# Fitting a nanobody to the surface of a HigB toxin

A protein surface that mixes charged and nonpolar side chains poses a double problem: a binder must cover the greasy groups while leaving each charge either a partner or access to water. Here the surface belongs to a HigB family toxin from an alphaproteobacterial type II toxin-antitoxin system, and the binder is a nanobody of 121 residues. All structures and outcomes come from computational prediction and assessment of the interface, not from measurement.

Target sequence: MRIIARNTITDFAANHPETRAPLEHWFRITKAAEWNTPQEVLASFSKSKVLNAERVRFEIGGGDYRLIAAFDFRRKIVFIKFIGTHAEYDRIDALTVSKH

Starting nanobody: EVQLVESGGRLVRTGGSLRLSCAASGRTSSIFAFGWFRQAPGKEREVVAAIDVEKGVTWHADFVKGRFTISRDNAKNTVYLQMNSLKPEDTAVYYCAAERDTGSIDDYAYWGQGTQVTVSS

Numbering runs sequentially along each chain and follows no antibody convention. Each design mutates the incumbent, the best nanobody so far. The starting incumbent cannot be placed reliably on the target, so its contacts are unknown.

## CDR3 and its neighbouring loop

Design 1, Thr102Tyr + Ile105Tyr, puts two aromatic rings into CDR3, the third binding loop. Its predicted affinity comes out behind the incumbent's. The binding geometry remains uncertain, and neither tyrosine can be blamed alone.

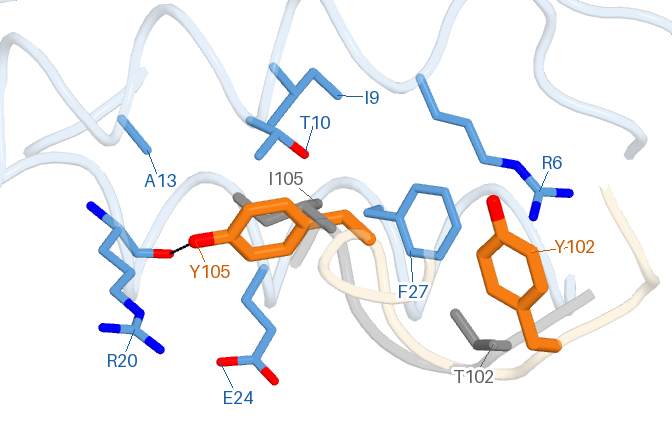
Thr102Tyr + Ile105Tyr with target residues including Arg6, Ile9 and Phe27; old side chains are gray, new ones orange and target residues blue. In every panel, a dashed line is a polar contact in that particular model; the text follows the consensus of the predictions, so the two can differ.

Design 2, Val57Thr + Asp107Glu, exchanges a methyl for a hydroxyl in CDR2 and lengthens an acid in CDR3. The pair seems to hurt predicted binding. Both mutations are conservative, and no dependable pose explains the loss.

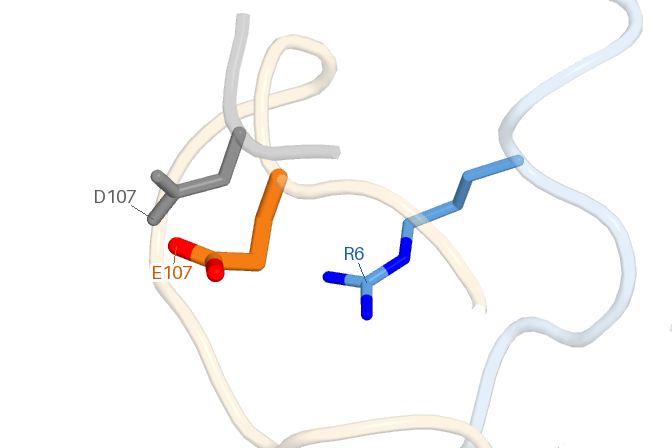
Asp107Glu with target Arg6.

Design 3, Ile105Leu, moves the branch point of a CDR3 side chain. Modelling suggests that this loosens binding. Size and hydrophobicity hardly change, so shape may matter, although the placement is still unresolved.

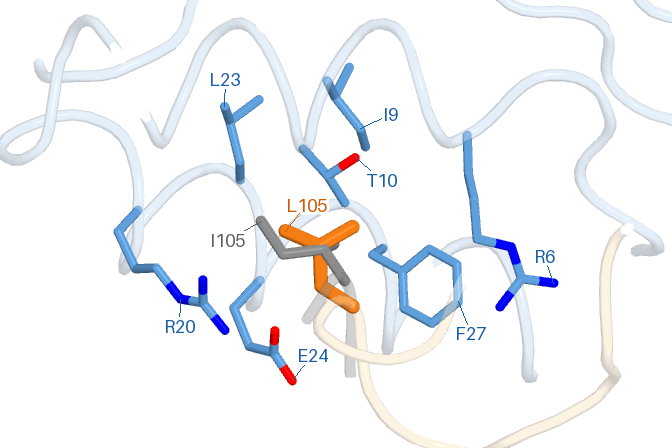
Ile105Leu with target residues including Ile9, Leu23 and Phe27.

Design 4, Glu54Arg, reverses a charge in CDR2. It is computed to be an affinity-reducing change. The model is too uncertain to tie this to any particular charge on the target.

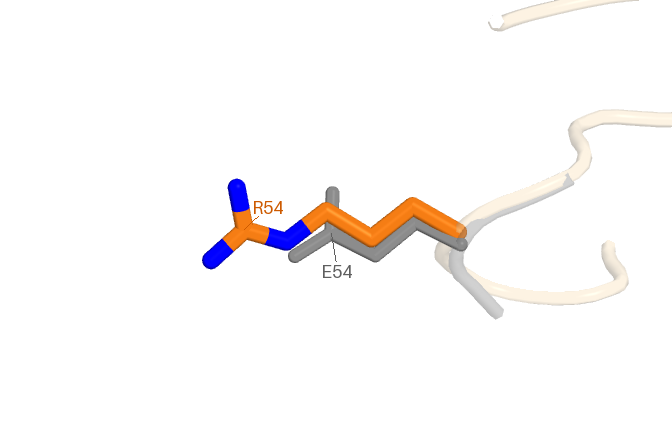
Glu54Arg, with the old binder laid onto the new pose and no target residue near enough to draw.

Design 5, Gly103Ile, gives a flexible CDR3 position a branched side chain. Its predicted affinity falls short of the incumbent's. Isoleucine restricts the backbone, but no trustworthy contacts show whether that matters here.

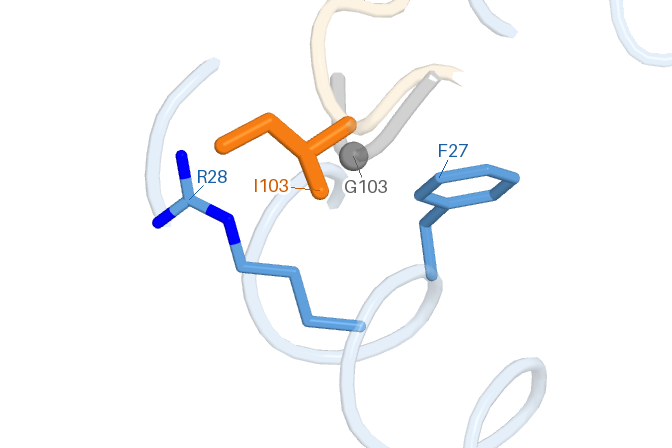
Gly103Ile with target Phe27 and Arg28.

Design 6, Tyr108Trp, enlarges an aromatic residue late in CDR3. The mutation appears to harm modelled binding. The extra ring surface brings no settled orientation on the target.

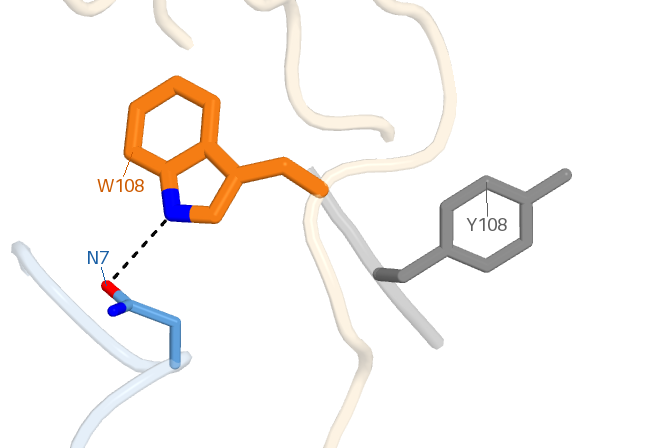
Tyr108Trp with target Asn7.

## CDR2 and the middle of CDR3

Design 7, Asp52Tyr, replaces a short CDR2 acid with a phenol ring. The modelled complex suggests weaker binding. With the docking still ambiguous, the lost charge and the added bulk are both possible causes.

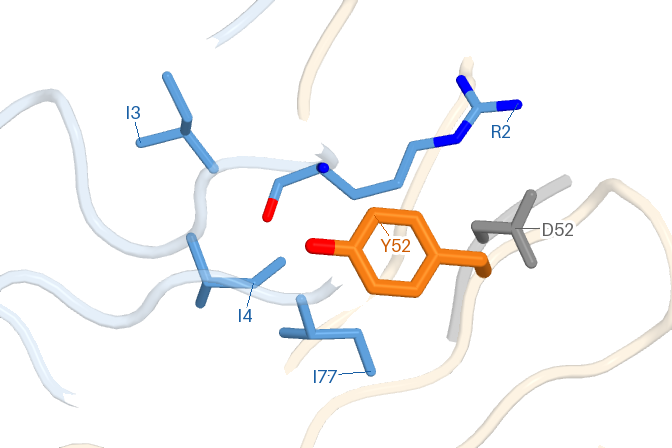
Asp52Tyr with target Arg2, Ile3, Ile4 and Ile77.

Design 8, Glu54Lys + Asp101Pro, reverses a CDR2 charge and trades a CDR3 acid for a rigid ring. The combination is predicted to reduce affinity. Both mutations make the binder more positive, but no reliable structure links that shift to the result.

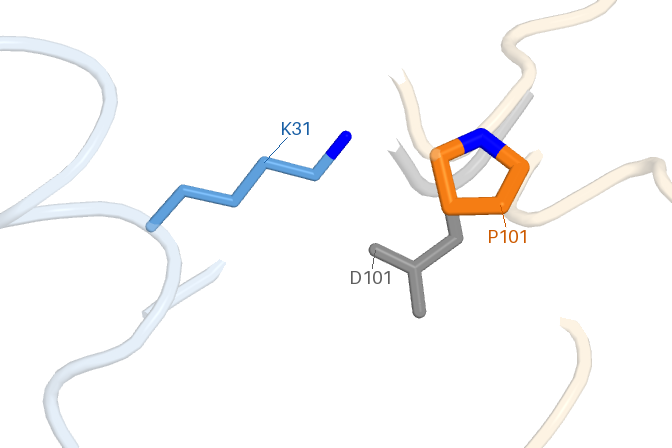
Asp101Pro with target Lys31, the old binder laid onto the new pose.

Design 9, Ile105Glu, puts a charge at a hydrophobic CDR3 position. Its computed affinity trails the incumbent's, and its placement remains doubtful. Tyrosine, leucine and glutamate have now appeared here without improving on the starting sequence, which is still the incumbent.

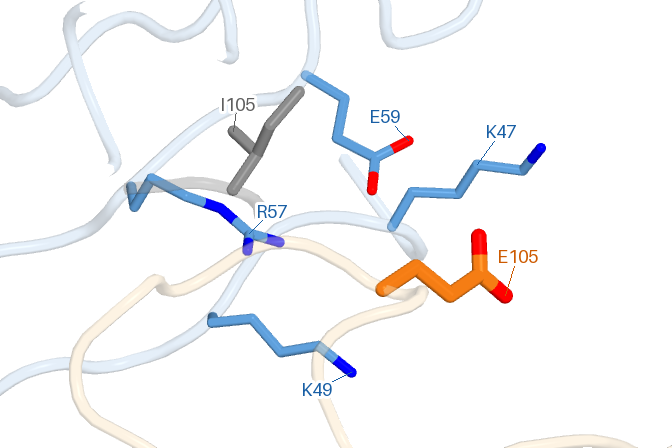
Ile105Glu with target Lys47, Lys49, Arg57 and Glu59, the old binder laid onto the new pose.

Design 10, Lys55Tyr, exchanges a flexible CDR2 cation for a neutral aromatic residue. This seems to help predicted binding greatly. A credible pose emerges, with Tyr55 resting against target Arg75. A lysine there would probably be repelled, whereas a ring can lie along the arginine and interact favorably with its charge. This design becomes the incumbent.

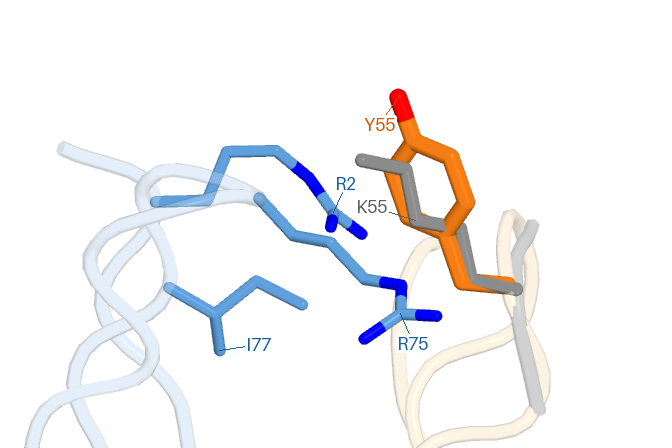
Lys55Tyr with target Arg2, Arg75 and Ile77, the old binder laid onto the new pose.

Design 11 is Gly103Asp + Ile105Leu. In the incumbent, Gly103 grazes target Arg6, Phe27 and Lys31. Ile105 sits against the target's helical residues Ile9, Leu23, Glu24 and Phe27, and makes a backbone hydrogen bond to target Thr10. The model suggests that the pair tightens binding, and both mutations are carried forward.

Asp103 only brushes target Phe27 and Lys31, while Leu105 retains packing with target Ile9, Glu24 and Phe27. Elsewhere, binder Phe32 gains contact with target Arg2 and binder Glu44 hydrogen bonds to target Asn15, while binder Ser104 loses its hydrogen bond to target Glu24. An acid near target Lys31 is plausibly useful. However, Ile105Leu alone is tested only in the starting background, so its setback there does not establish that Asp103 deserves the credit.

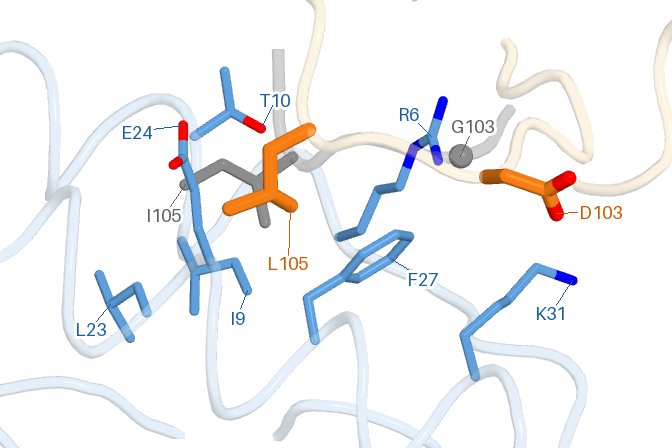
Gly103Asp + Ile105Leu with target residues including Ile9, Glu24, Phe27 and Lys31.

## The patch around target Arg75

Design 12, Val57Phe, enlarges a CDR2 residue that lies against target Arg75. The change is predicted to reduce affinity sharply. The nanobody no longer has a well-defined position, perhaps because the ring crowds a space already shared with binder Tyr55.

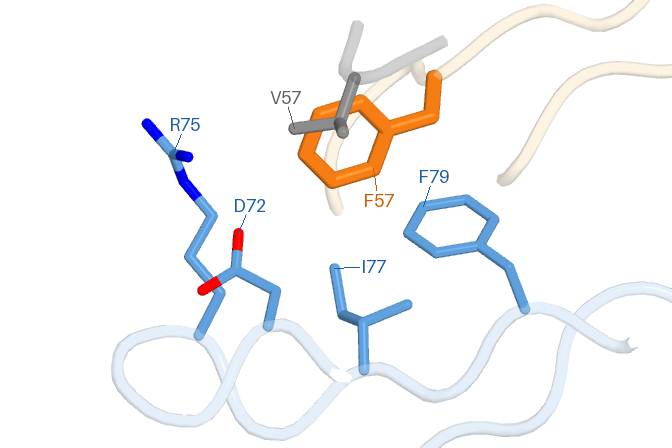
Val57Phe with target Asp72, Arg75, Ile77 and Phe79.

Design 13, Tyr55Asp, substitutes an acid for the ring that contacts target Arg75. Its predicted affinity comes out far behind the incumbent's, and the pose becomes unreliable. Aspartate complements arginine in charge, yet like lysine it fares much worse than tyrosine. The position therefore seems to need the reach and packing surface of the ring, beyond simple relief from repulsion.

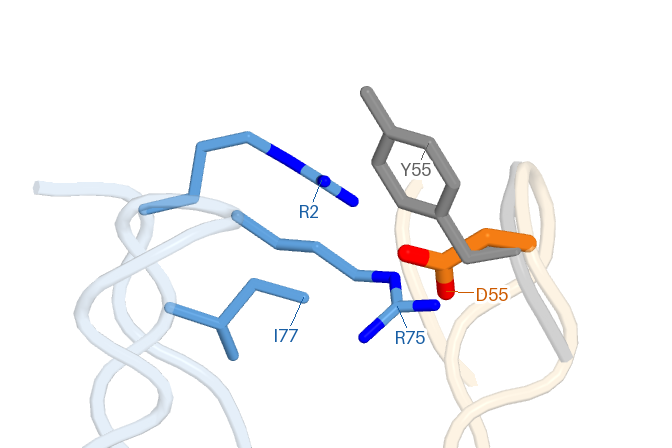
Tyr55Asp laid onto the earlier design's pose, with target Arg2, Arg75 and Ile77.

## Around target Arg2, Arg6 and Asn7

Design 14 is Glu54Tyr + Thr102Trp. Glu54 has only glancing contact with target Arg2, while Thr102 hydrogen bonds to target Arg6 through both backbone and side chain. The pair seems to hurt modelled binding severely, leaving no dependable placement. Tryptophan may be too bulky beside target Arg6, but its effect cannot be separated from that of Tyr54.

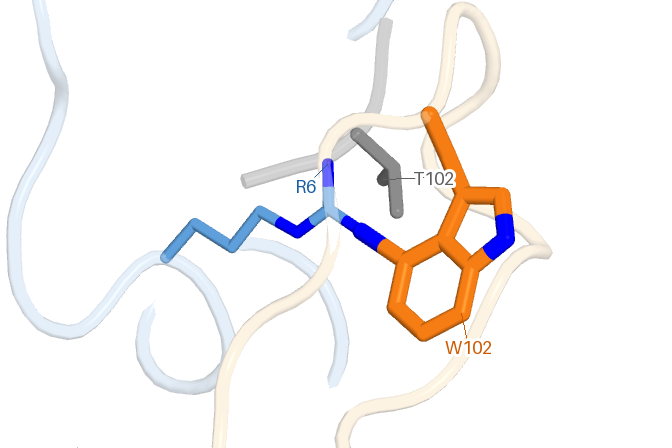
Thr102Trp with target Arg6.

Design 15, Thr102Ser + Tyr108Asp, alters the same hydrogen-bonding threonine and a CDR3 tyrosine that has no consistent target contact. The modelled complex points to tighter binding, and this design becomes the incumbent.

Ser102 loses the hydrogen bonds and only skims target Arg6, Phe27 and Lys31, whereas Asp108 gains a hydrogen bond to target Asn7. A carboxylate is a good acceptor for an asparagine amide, so the new bond may outweigh the losses, although neither mutation is tested alone. The threonine's bonds appear dispensable in this combination.

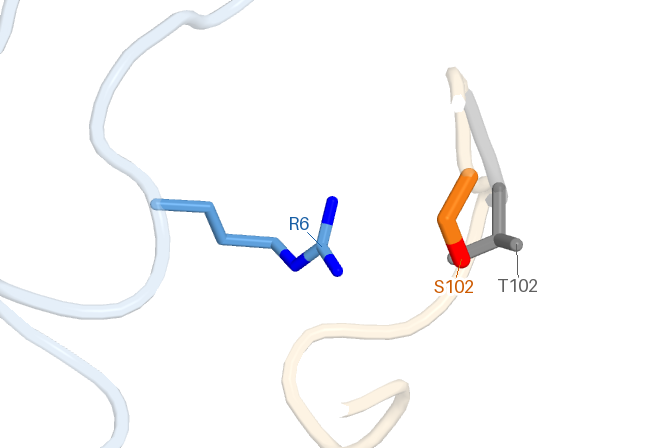
Thr102Ser with target Arg6.

Design 16 is Glu54Arg again, now in a background where Glu54 lightly contacts target Arg2. It is predicted to be roughly affinity-neutral, so the incumbent stays.

Arg54 packs against target Arg2, bringing two positive charges together. Binder Glu44 gains a hydrogen bond to target His16 and binder Glu99 leans on target Arg6, but binder Asp108 approaches the similarly charged target Asp11. Added contact and added repulsion may cancel. The contrast with design 4 suggests that a mutation's effect depends on the surrounding sequence.

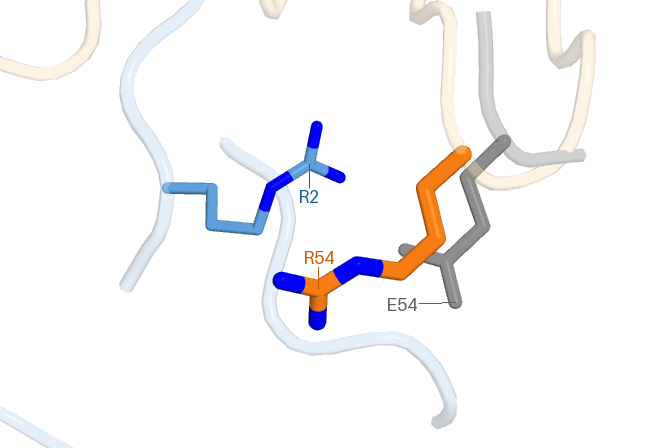
Glu54Arg with target Arg2.

## The whole interface

The best nanobody overall is design 15, carrying Lys55Tyr + Thr102Ser + Gly103Asp + Ile105Leu + Tyr108Asp. Its predicted binding is far better than that of the start, although the interface is modelled with only moderate confidence.

Final sequence: EVQLVESGGRLVRTGGSLRLSCAASGRTSSIFAFGWFRQAPGKEREVVAAIDVEYGVTWHADFVKGRFTISRDNAKNTVYLQMNSLKPEDTAVYYCAAERDSDSLDDDAYWGQGTQVTVSS

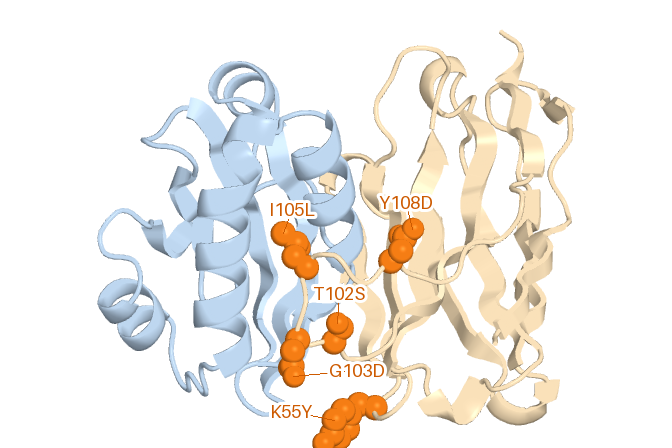
The final complex, with the target pale blue, the binder pale orange and side chains that differ from the start as orange spheres.

The predictions favor a binder that combines nonpolar packing with acids placed beside the target's bases. In CDR2, they favor tyrosine at 55 and compact valine at 57, both against target Arg75; Lys55Tyr is the only gain traced to a single mutation. Binder Asp52 forms a salt bridge with target Arg2. Binder Val47, Ala50 and Trp59 cover Phe79 on a target strand, though no mutation tests them.

In CDR3, the favored arrangement has an aliphatic residue at 105 against target Ile9, Leu23 and Phe27, a small residue at 102, and a hydrogen bond acceptor at 108 for target Asn7. In the final model, binder Asp101 and Asp103 both pair with target Lys31. Further salt bridges, all untested, join binder Asp106 to target Arg20, binder Arg45 to target Asp11, and binder Asp62 to target Arg55 and Lys81.

The predictions disfavor lysine or aspartate at 55 and phenylalanine at 57, and give no reward for positive charge at 54. Less securely, they disfavor glutamate at 105 and added bulk at 52, 102, 103 or 108. Of the aromatic rings introduced, only the one at 55 is part of a design expected to bind more tightly.